User: The target is a bacterial ABM domain-containing protein: MTIDHGFHATMTAQPGRGDELIRLLLAAPSLKNEDCVVFLVGRSASDSDVVHVTEGWTTPEAHSAFFATAEAQALVAQLQPLLAGESVYTDEVPVGGKAAL
The starting minibinder is: SAAGERISPSEALGIARQILEMSSFYGRDDASPERVRRLRREVVEALAELERRATDPADRRLARELREEVARKENPSARFLATMLAALRRAQ

Here is the predicted structure of the unmutated complex.
Amino acid sequence: MTIDHGFHATMTAQPGRGDELIRLLLAAPSLKNEDCVVFLVGRSASDSDVVHVTEGWTTPEAHSAFFATAEAQALVAQLQPLLAGESVYTDEVPVGGKAAL
Amino acid sequence: SAAGERISPSEALGIARQILEMSSFYGRDDASPERVRRLRREVVEALAELERRATDPADRRLARELREEVARKENPSARFLATMLAALRRAQ
């Protein structure tokens, strides 16, 4: 099993809604997707309304295909009203390391 | 459920409409202007192809409307465009 695509999101929730954002992310269908190998949700240690997501996918195509599903778009619709601005997204090519949850 | 699953043109166009309606979710990225221009062109071309091939008049109308919206959208992110393109390429 290989991870050829990494993805990071930094999402800022509306004031006081960080826990709601985290709850929705932890219920995301990504966690059940066989191509999603890493899905780690972190609360910023300095701001409880800032949430970081670290993802590892088998391929970049699998990540794009997941987001192109009706199920993923339904999640997007639930997440959007919780956000307090533009999220920051980064794609990367993993080169090595360790992931165990 | 992998990247290659095919769906109807109607379903692909419906997902593309949802992606457009939620375009602010995708924020901004630091993709080059050249990459953004290429992706916009690919999305517009994919929608034009669906418009030409669709047999349902409602699908033809939606494909045309989405193509016009994407063509004129100000400052689209590469992630928004790539996601829409992935949805459209599922149509068979």
């Amino acid at each position: 099993m290989t991870i050829d695509h990494g993805f990071h999101a930094t999402m800022t929730a509306q004031p006081g809604r960080g826990d709601e954002l985290i709850r929705l992310l932890l219920a995301a269908p990504s966690l059940k997707n066989e191509d999603c190998v890493v899905f780690l949700v972190g609360r910023s240690a300095s701001d409880s309304d800032v949430v970081h997501v670290t993802e590892g996918w088998t391929t970049p195509e699998a990540h794009s295909a997941f987001f192109a599903t009706a199920e993923a778009q339904a999640l997007v619709a639930q997440l959007q009203p919780l956000l307090a601005g533009e999220s920051v997204y980064t794609d990367e090519v993993p080169v090595g390391g360790k992931a165990a949850l | 459920s992998a990247a290659g699953e095919r769906i109807s043109p109607s379903e692909a166009l419906g997902i593309a409409r949802q992606i457009l309606e939620m375009s602010s979710f995708y924020g901004r990225d630091d993709a080059s202007p050249e990459r953004v221009r290429r992706l916009r062109r690919e999305v517009v071309e994919a929608l034009a192809e669906l418009e030409r091939r669709a047999t349902d008049p409602a699908d033809r109308r939606l494909a045309r409307e989405l193509r016009e919206e994407v063509a004129r959208k100000e400052n689209p992110s590469a992630r928004f465009l790539a996601t829409m393109l992935a949805a459209l390429r599922r149509a068979q």
Where do they meet?

Model: Binder helix 1 lies against the target's helical stretch from Ala70 to Gln80. The following loop approaches target residues Glu86 to Tyr89, while helix 4 covers target Phe7, Ser64, Phe67, Ala68 and Asp91. All structures and binding effects here are computed, with nothing measured experimentally.

User: Each step mutates the incumbent, the best binder so far. In Ile19Leu/Arg28Val, the isoleucine touches target Gln73 and the arginine forms a salt bridge with target Glu86. What happens?

Model: The modelled interaction gets weaker, so the starting design stays. No reliable pose emerges. Branched valine may suit the loop poorly, but the two mutations cannot be separated.

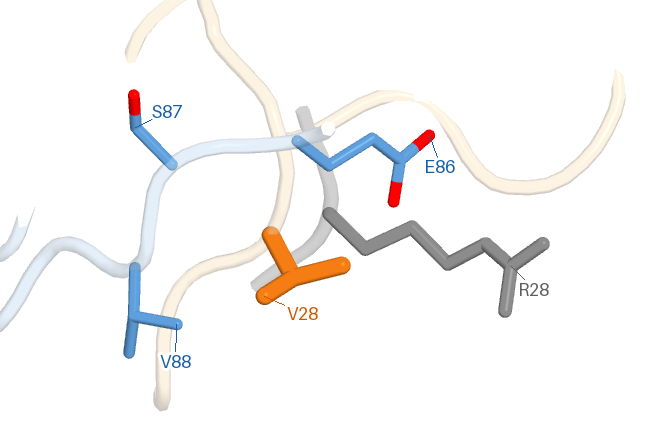
Arg28Val near target Glu86, Ser87 and Val88, with the old side chain gray, the new one orange and target residues blue. Throughout, dashed lines are the polar contacts of just the one model drawn; the text follows the consensus of the predictions, so the two can differ.

User: And Tyr26Asp/Arg79Met? Tyr26 hydrogen-bonds to target Gln73, while Arg79 rests against target Phe7 and Tyr89 and pairs with Asp91.

Model: Predicted binding is far weaker, and the pair is dropped. The placement is uncertain, but methionine cannot form the salt bridge, and aspartate probably lacks tyrosine's reach.

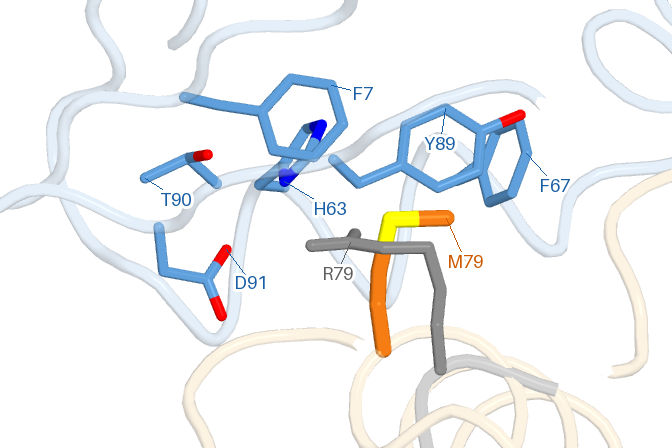
Arg79Met near target Phe7, Tyr89 and Asp91.

User: What about Gly27Asn/Ala87Leu? Gly27 grazes target Glu86 and Ser87, and the binder's Ala87 meets target Ala68.

Model: The modelled interaction weakens sharply, with no dependable pose, so neither is kept. One or both positions may have little spare room.

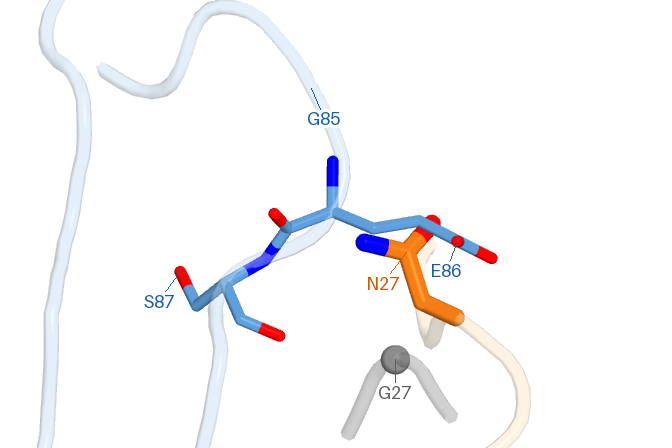
Gly27Asn, overlaid on the earlier design's pose, near target Gly85, Glu86 and Ser87.

User: Ile15Ser/Arg90Phe replaces an isoleucine touching target Thr69 and Ala70, and an arginine hydrogen-bonded to target Ala68's backbone. The result?

Model: A weaker modelled interaction leaves the incumbent in place. The geometry is unresolved, though serine's smaller surface and phenylalanine's inability to make that bond are plausible costs.

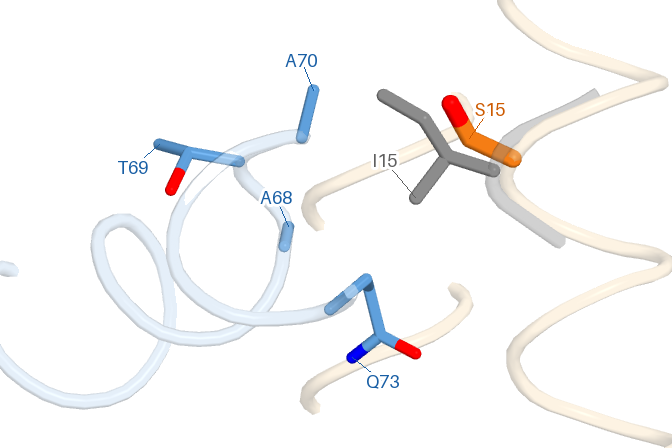
Ile15Ser near target Ala68, Thr69 and Ala70.

User: What does Asp30Asn do? This loop aspartate has no stable target contact.

Model: It strengthens the modelled interaction and becomes the incumbent. Asn30 touches target Thr90 and hydrogen-bonds to Asp91's backbone. Binder Arg28 gains backbone-to-backbone bonds with target Ser87 and Tyr89, and binder Asp29 meets Tyr89, although Ile15 leaves target Thr69. Removing a negative charge near Asp91 probably lets the loop settle along the target's strand.

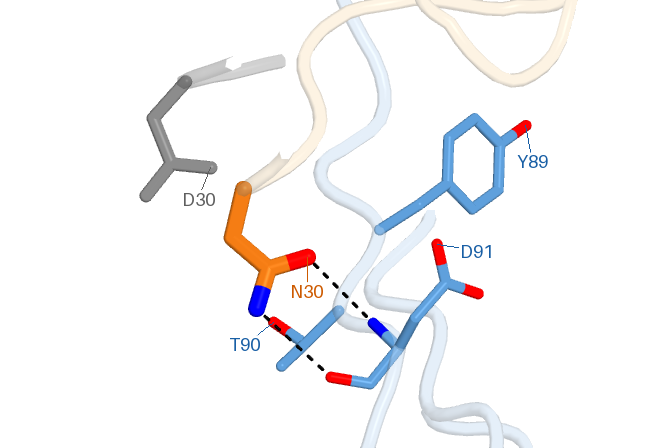
Asp30Asn near target Tyr89, Thr90 and Asp91.

User: How about Gly27Ile/Ala86Gly? Gly27 brushes target Glu86, Ser87 and Tyr89, and binder Ala86 sits against target Ser64.

Model: The predicted interaction is much weaker, and both are discarded. No trustworthy pose results. Both steps replacing Gly27 fare badly, suggesting the loop needs glycine's smallness or flexibility, though neither isolates it.

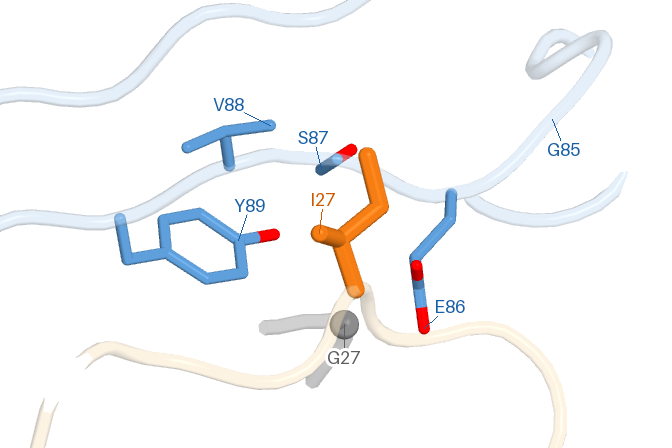
Gly27Ile, overlaid on the earlier design's pose, near target Glu86, Ser87 and Tyr89.

User: And Phe25Glu? The ring nestles among target Met11, Val76, Leu79 and Leu83, and its backbone hydrogen-bonds to target Tyr89.

Model: Modelled binding gets far weaker, so Phe25 stays. The variant cannot be placed reliably, likely because a charged carboxylate is costly to bury in this hydrophobic pocket.

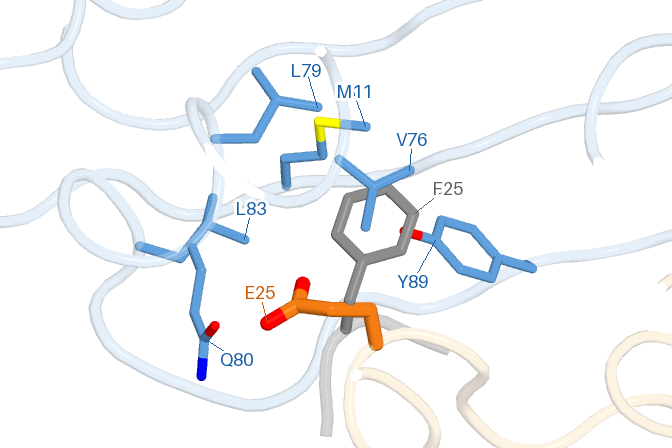
Phe25Glu near target Met11, Val76, Leu79 and Leu83.

User: What follows from Pro9Ile/Met22Asn/Ser24Arg? Pro9 has no lasting contact, Met22 lies on target Val76, Ala77 and Gln80, and Ser24 hydrogen-bonds to that Gln80.

Model: The modelled interaction gets stronger, and all three carry forward. Asn22 keeps methionine's neighbours and adds hydrogen bonds to target Gln73's side chain and backbone. Arg24 touches target Leu83 and Gly85, bonds to Leu83's backbone, and uses its own backbone to bond with target Gln80 and Ser87. Ile9 stays off the interface. The added hydrogen bonds plausibly help, but no single mutation can take the credit.

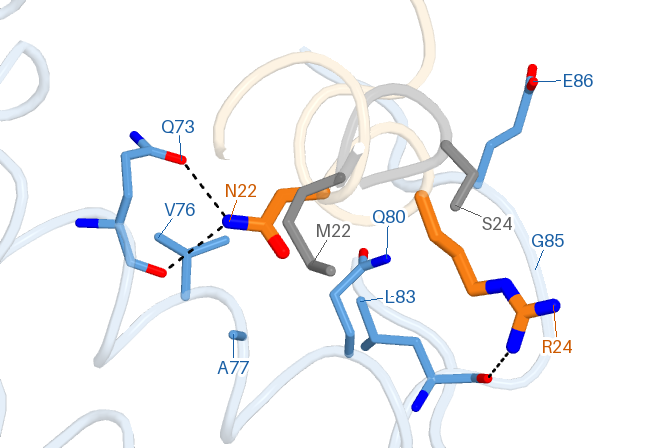
Met22Asn/Ser24Arg near target Gln73, Val76, Gln80 and Leu83.

User: Asn22Glu/Arg24Ser/Lys73Met changes those partners of target Gln73 and Leu83, plus a binder lysine lacking steady contact. How does it fare?

Model: The incumbent holds, as predicted binding weakens greatly. Glu22 retains the packing but loses both bonds to target Gln73, and Ser24 bonds only to target Gln80. Glutamate's side chain cannot donate hydrogen bonds as asparagine's does, which may explain part of the loss.

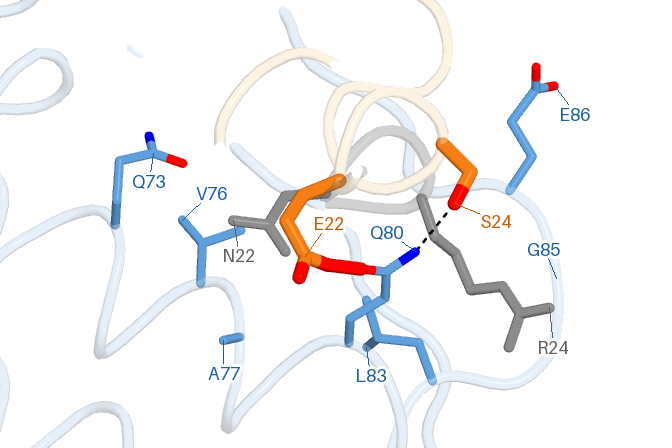
Asn22Glu/Arg24Ser near target Gln73, Gln80 and Leu83.

User: And Gln18Met/Asn22Phe/Asp29Asn? Gln18 touches target Gln73, Asn22 bonds to it, and Asp29 lies on target Tyr89, near the similarly charged Asp91.

Model: This set is dropped for a far weaker modelled interaction. Met18 and Phe22 preserve packing, but the bonds to Gln73 vanish, Asn29 loses steady contact, and Arg24 loses its bonds to target Gln80 and Leu83. Bulk at position 22 seems a poor substitute for hydrogen bonding.

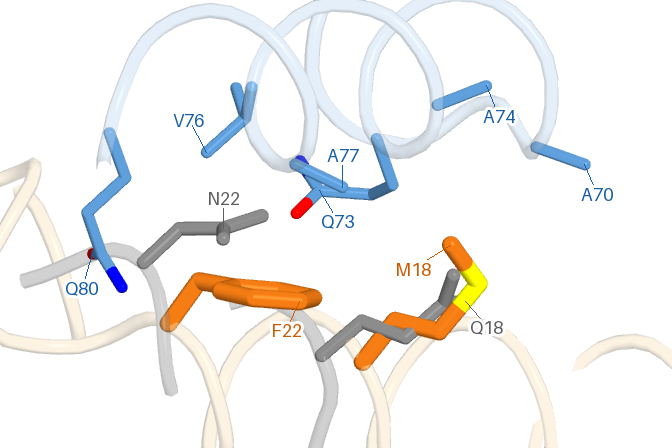
Gln18Met/Asn22Phe near target Gln73, Val76, Ala77 and Gln80.

User: What about Gln18Ser alone, shortening that neighbour of target Gln73?

Model: Predicted strength is essentially unchanged, and the incumbent keeps Gln18. Serine still touches Gln73, so a long side chain appears unnecessary.

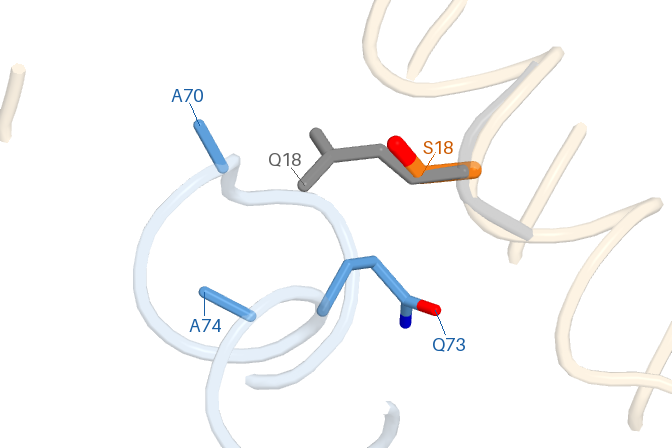
Gln18Ser near target Ala70, Gln73 and Ala74.

User: How does Arg24Asn/Phe25Leu/Ala87Met compare? Arg24 engages target Gln80, Leu83, Gly85 and Ser87, Phe25 fills its pocket, and Ala87 meets target Ala68.

Model: The modelled interaction becomes much weaker, so none is retained. Asn24 has no stable contact, Leu25 reaches only target Val76 and Gln80, and Met87 still meets Ala68. Binder Ile15 also loses its packing. An underfilled pocket is a likely contributor.

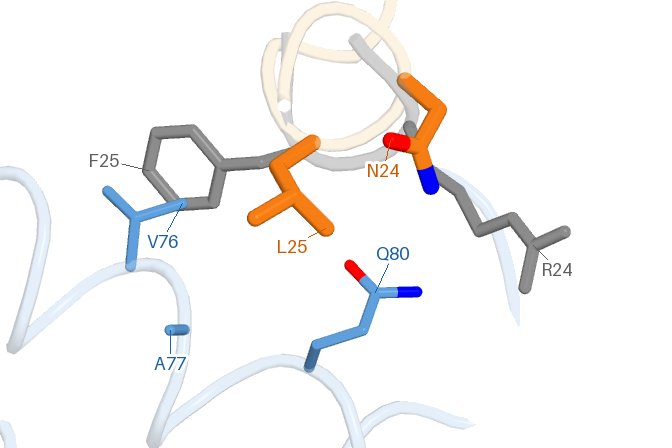
Arg24Asn/Phe25Leu, with the old binder overlaid on the new pose, near target Val76, Ala77 and Gln80.

User: And Arg28Tyr? The arginine has a salt bridge to target Glu86 and backbone bonds to target Ser87 and Tyr89.

Model: Modelled binding stays about level, and Arg28 remains. Tyrosine leans on Glu86 and keeps both backbone bonds, suggesting the salt bridge is dispensable.

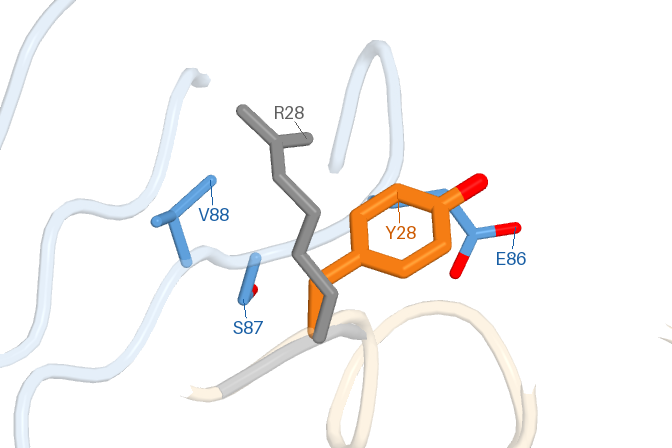
Arg28Tyr near target Glu86, Ser87 and Val88.

User: Ala82Tyr enlarges a residue that only skims target Ser64. What changes?

Model: Predicted strength hardly moves, so the incumbent stands. Tyr82 rests against target His63 and Ser64, but contacts elsewhere with target Gln80 and Asp91 are lost, perhaps cancelling the gain.

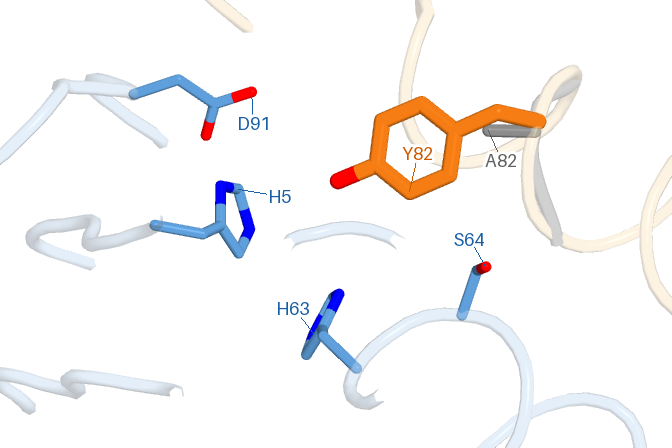
Ala82Tyr near target His63 and Ser64.

User: What about Arg24Gly/Ala82Glu, changing that same alanine and the arginine that spans target Gln80 to Ser87?

Model: The modelled interaction grows stronger, making this the incumbent. Gly24 keeps only the backbone bond to target Gln80, and Glu82 scarcely reaches target Ser64. Binder Phe25 gains packing with target Gln80, and Arg28 with target Glu86, while other contacts disappear. The contacts do not readily explain the gain.

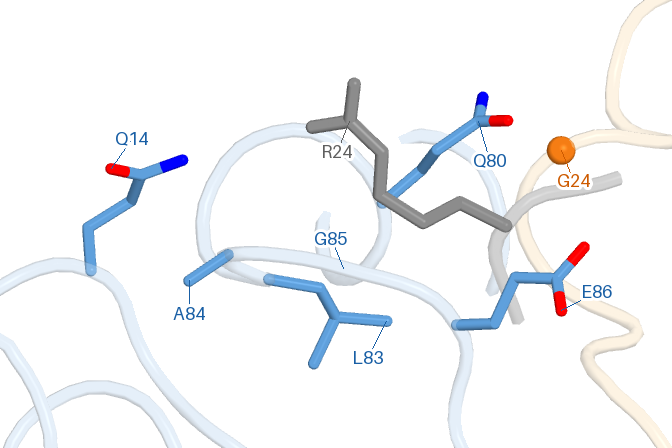
Arg24Gly near target Gln80, Leu83 and Gly85.

User: And Ala3Thr/Ile19Glu/Phe25Met? Ala3 touches target Ala65, Ile19 touches target Gln73, and Phe25 reaches target Met11 in the pocket.

Model: Far weaker predicted binding rules this set out. Thr3 loses its contact, while Glu19 still meets Gln73. Met25 touches target Val76, Leu79, Gln80 and Leu83 but misses Met11. A flexible chain may fill the pocket less well than a ring, though the other mutations could contribute.

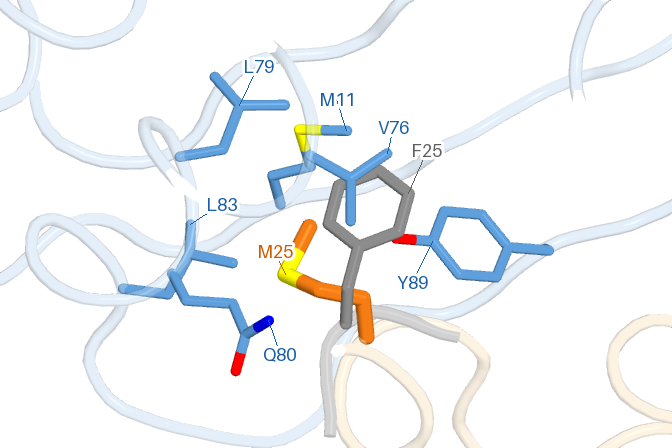
Phe25Met near target Met11, Val76, Leu79 and Leu83.

User: Which design is best overall?

Model: It carries Pro9Ile/Met22Asn/Ser24Gly/Asp30Asn/Ala82Glu: SAAGERISISEALGIARQILENSGFYGRDNASPERVRRLRREVVEALAELERRATDPADRRLARELREEVARKENPSARFLETMLAALRRAQ
Its modelled interaction is far stronger than the starting design's, and its interface is predicted with confidence.

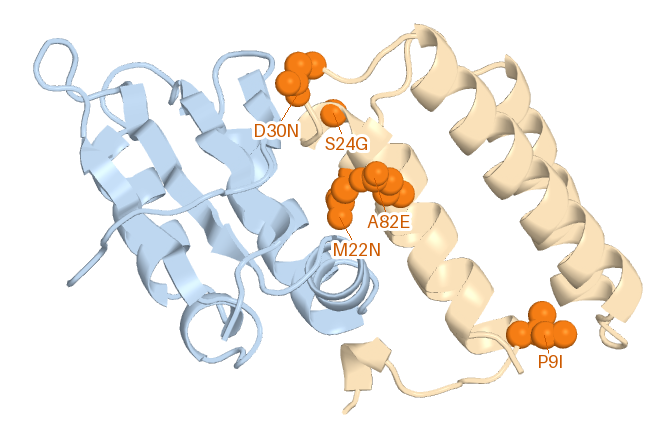
The final complex, with the target pale blue, the binder pale orange and side chains differing from the start as orange spheres.

User: What does this target want from a binder?

Model: The predictions favor phenylalanine at binder position 25, in the pocket of target Met11, Val76, Leu79 and Leu83, and neutral asparagine at 30, with the loop's backbone paired to target Ser87 and Tyr89. Single mutations support both choices. Combined steps point to asparagine at 22, hydrogen-bonding to target Gln73, and glycine at 27. Position 24 needs no long side chain, while 18, 28 and 82 tolerate some variety.

They also favor keeping the packing of binder Ile15 and Ile19, Arg79 beside target Asp91, and the hydrogen bonds from Tyr26 and Arg90, although none is changed alone. Above all, avoid charge in the hydrophobic pocket, and be wary of nonaromatic residues at 25, side chains at 27, and anything at 22 that cannot donate a hydrogen bond.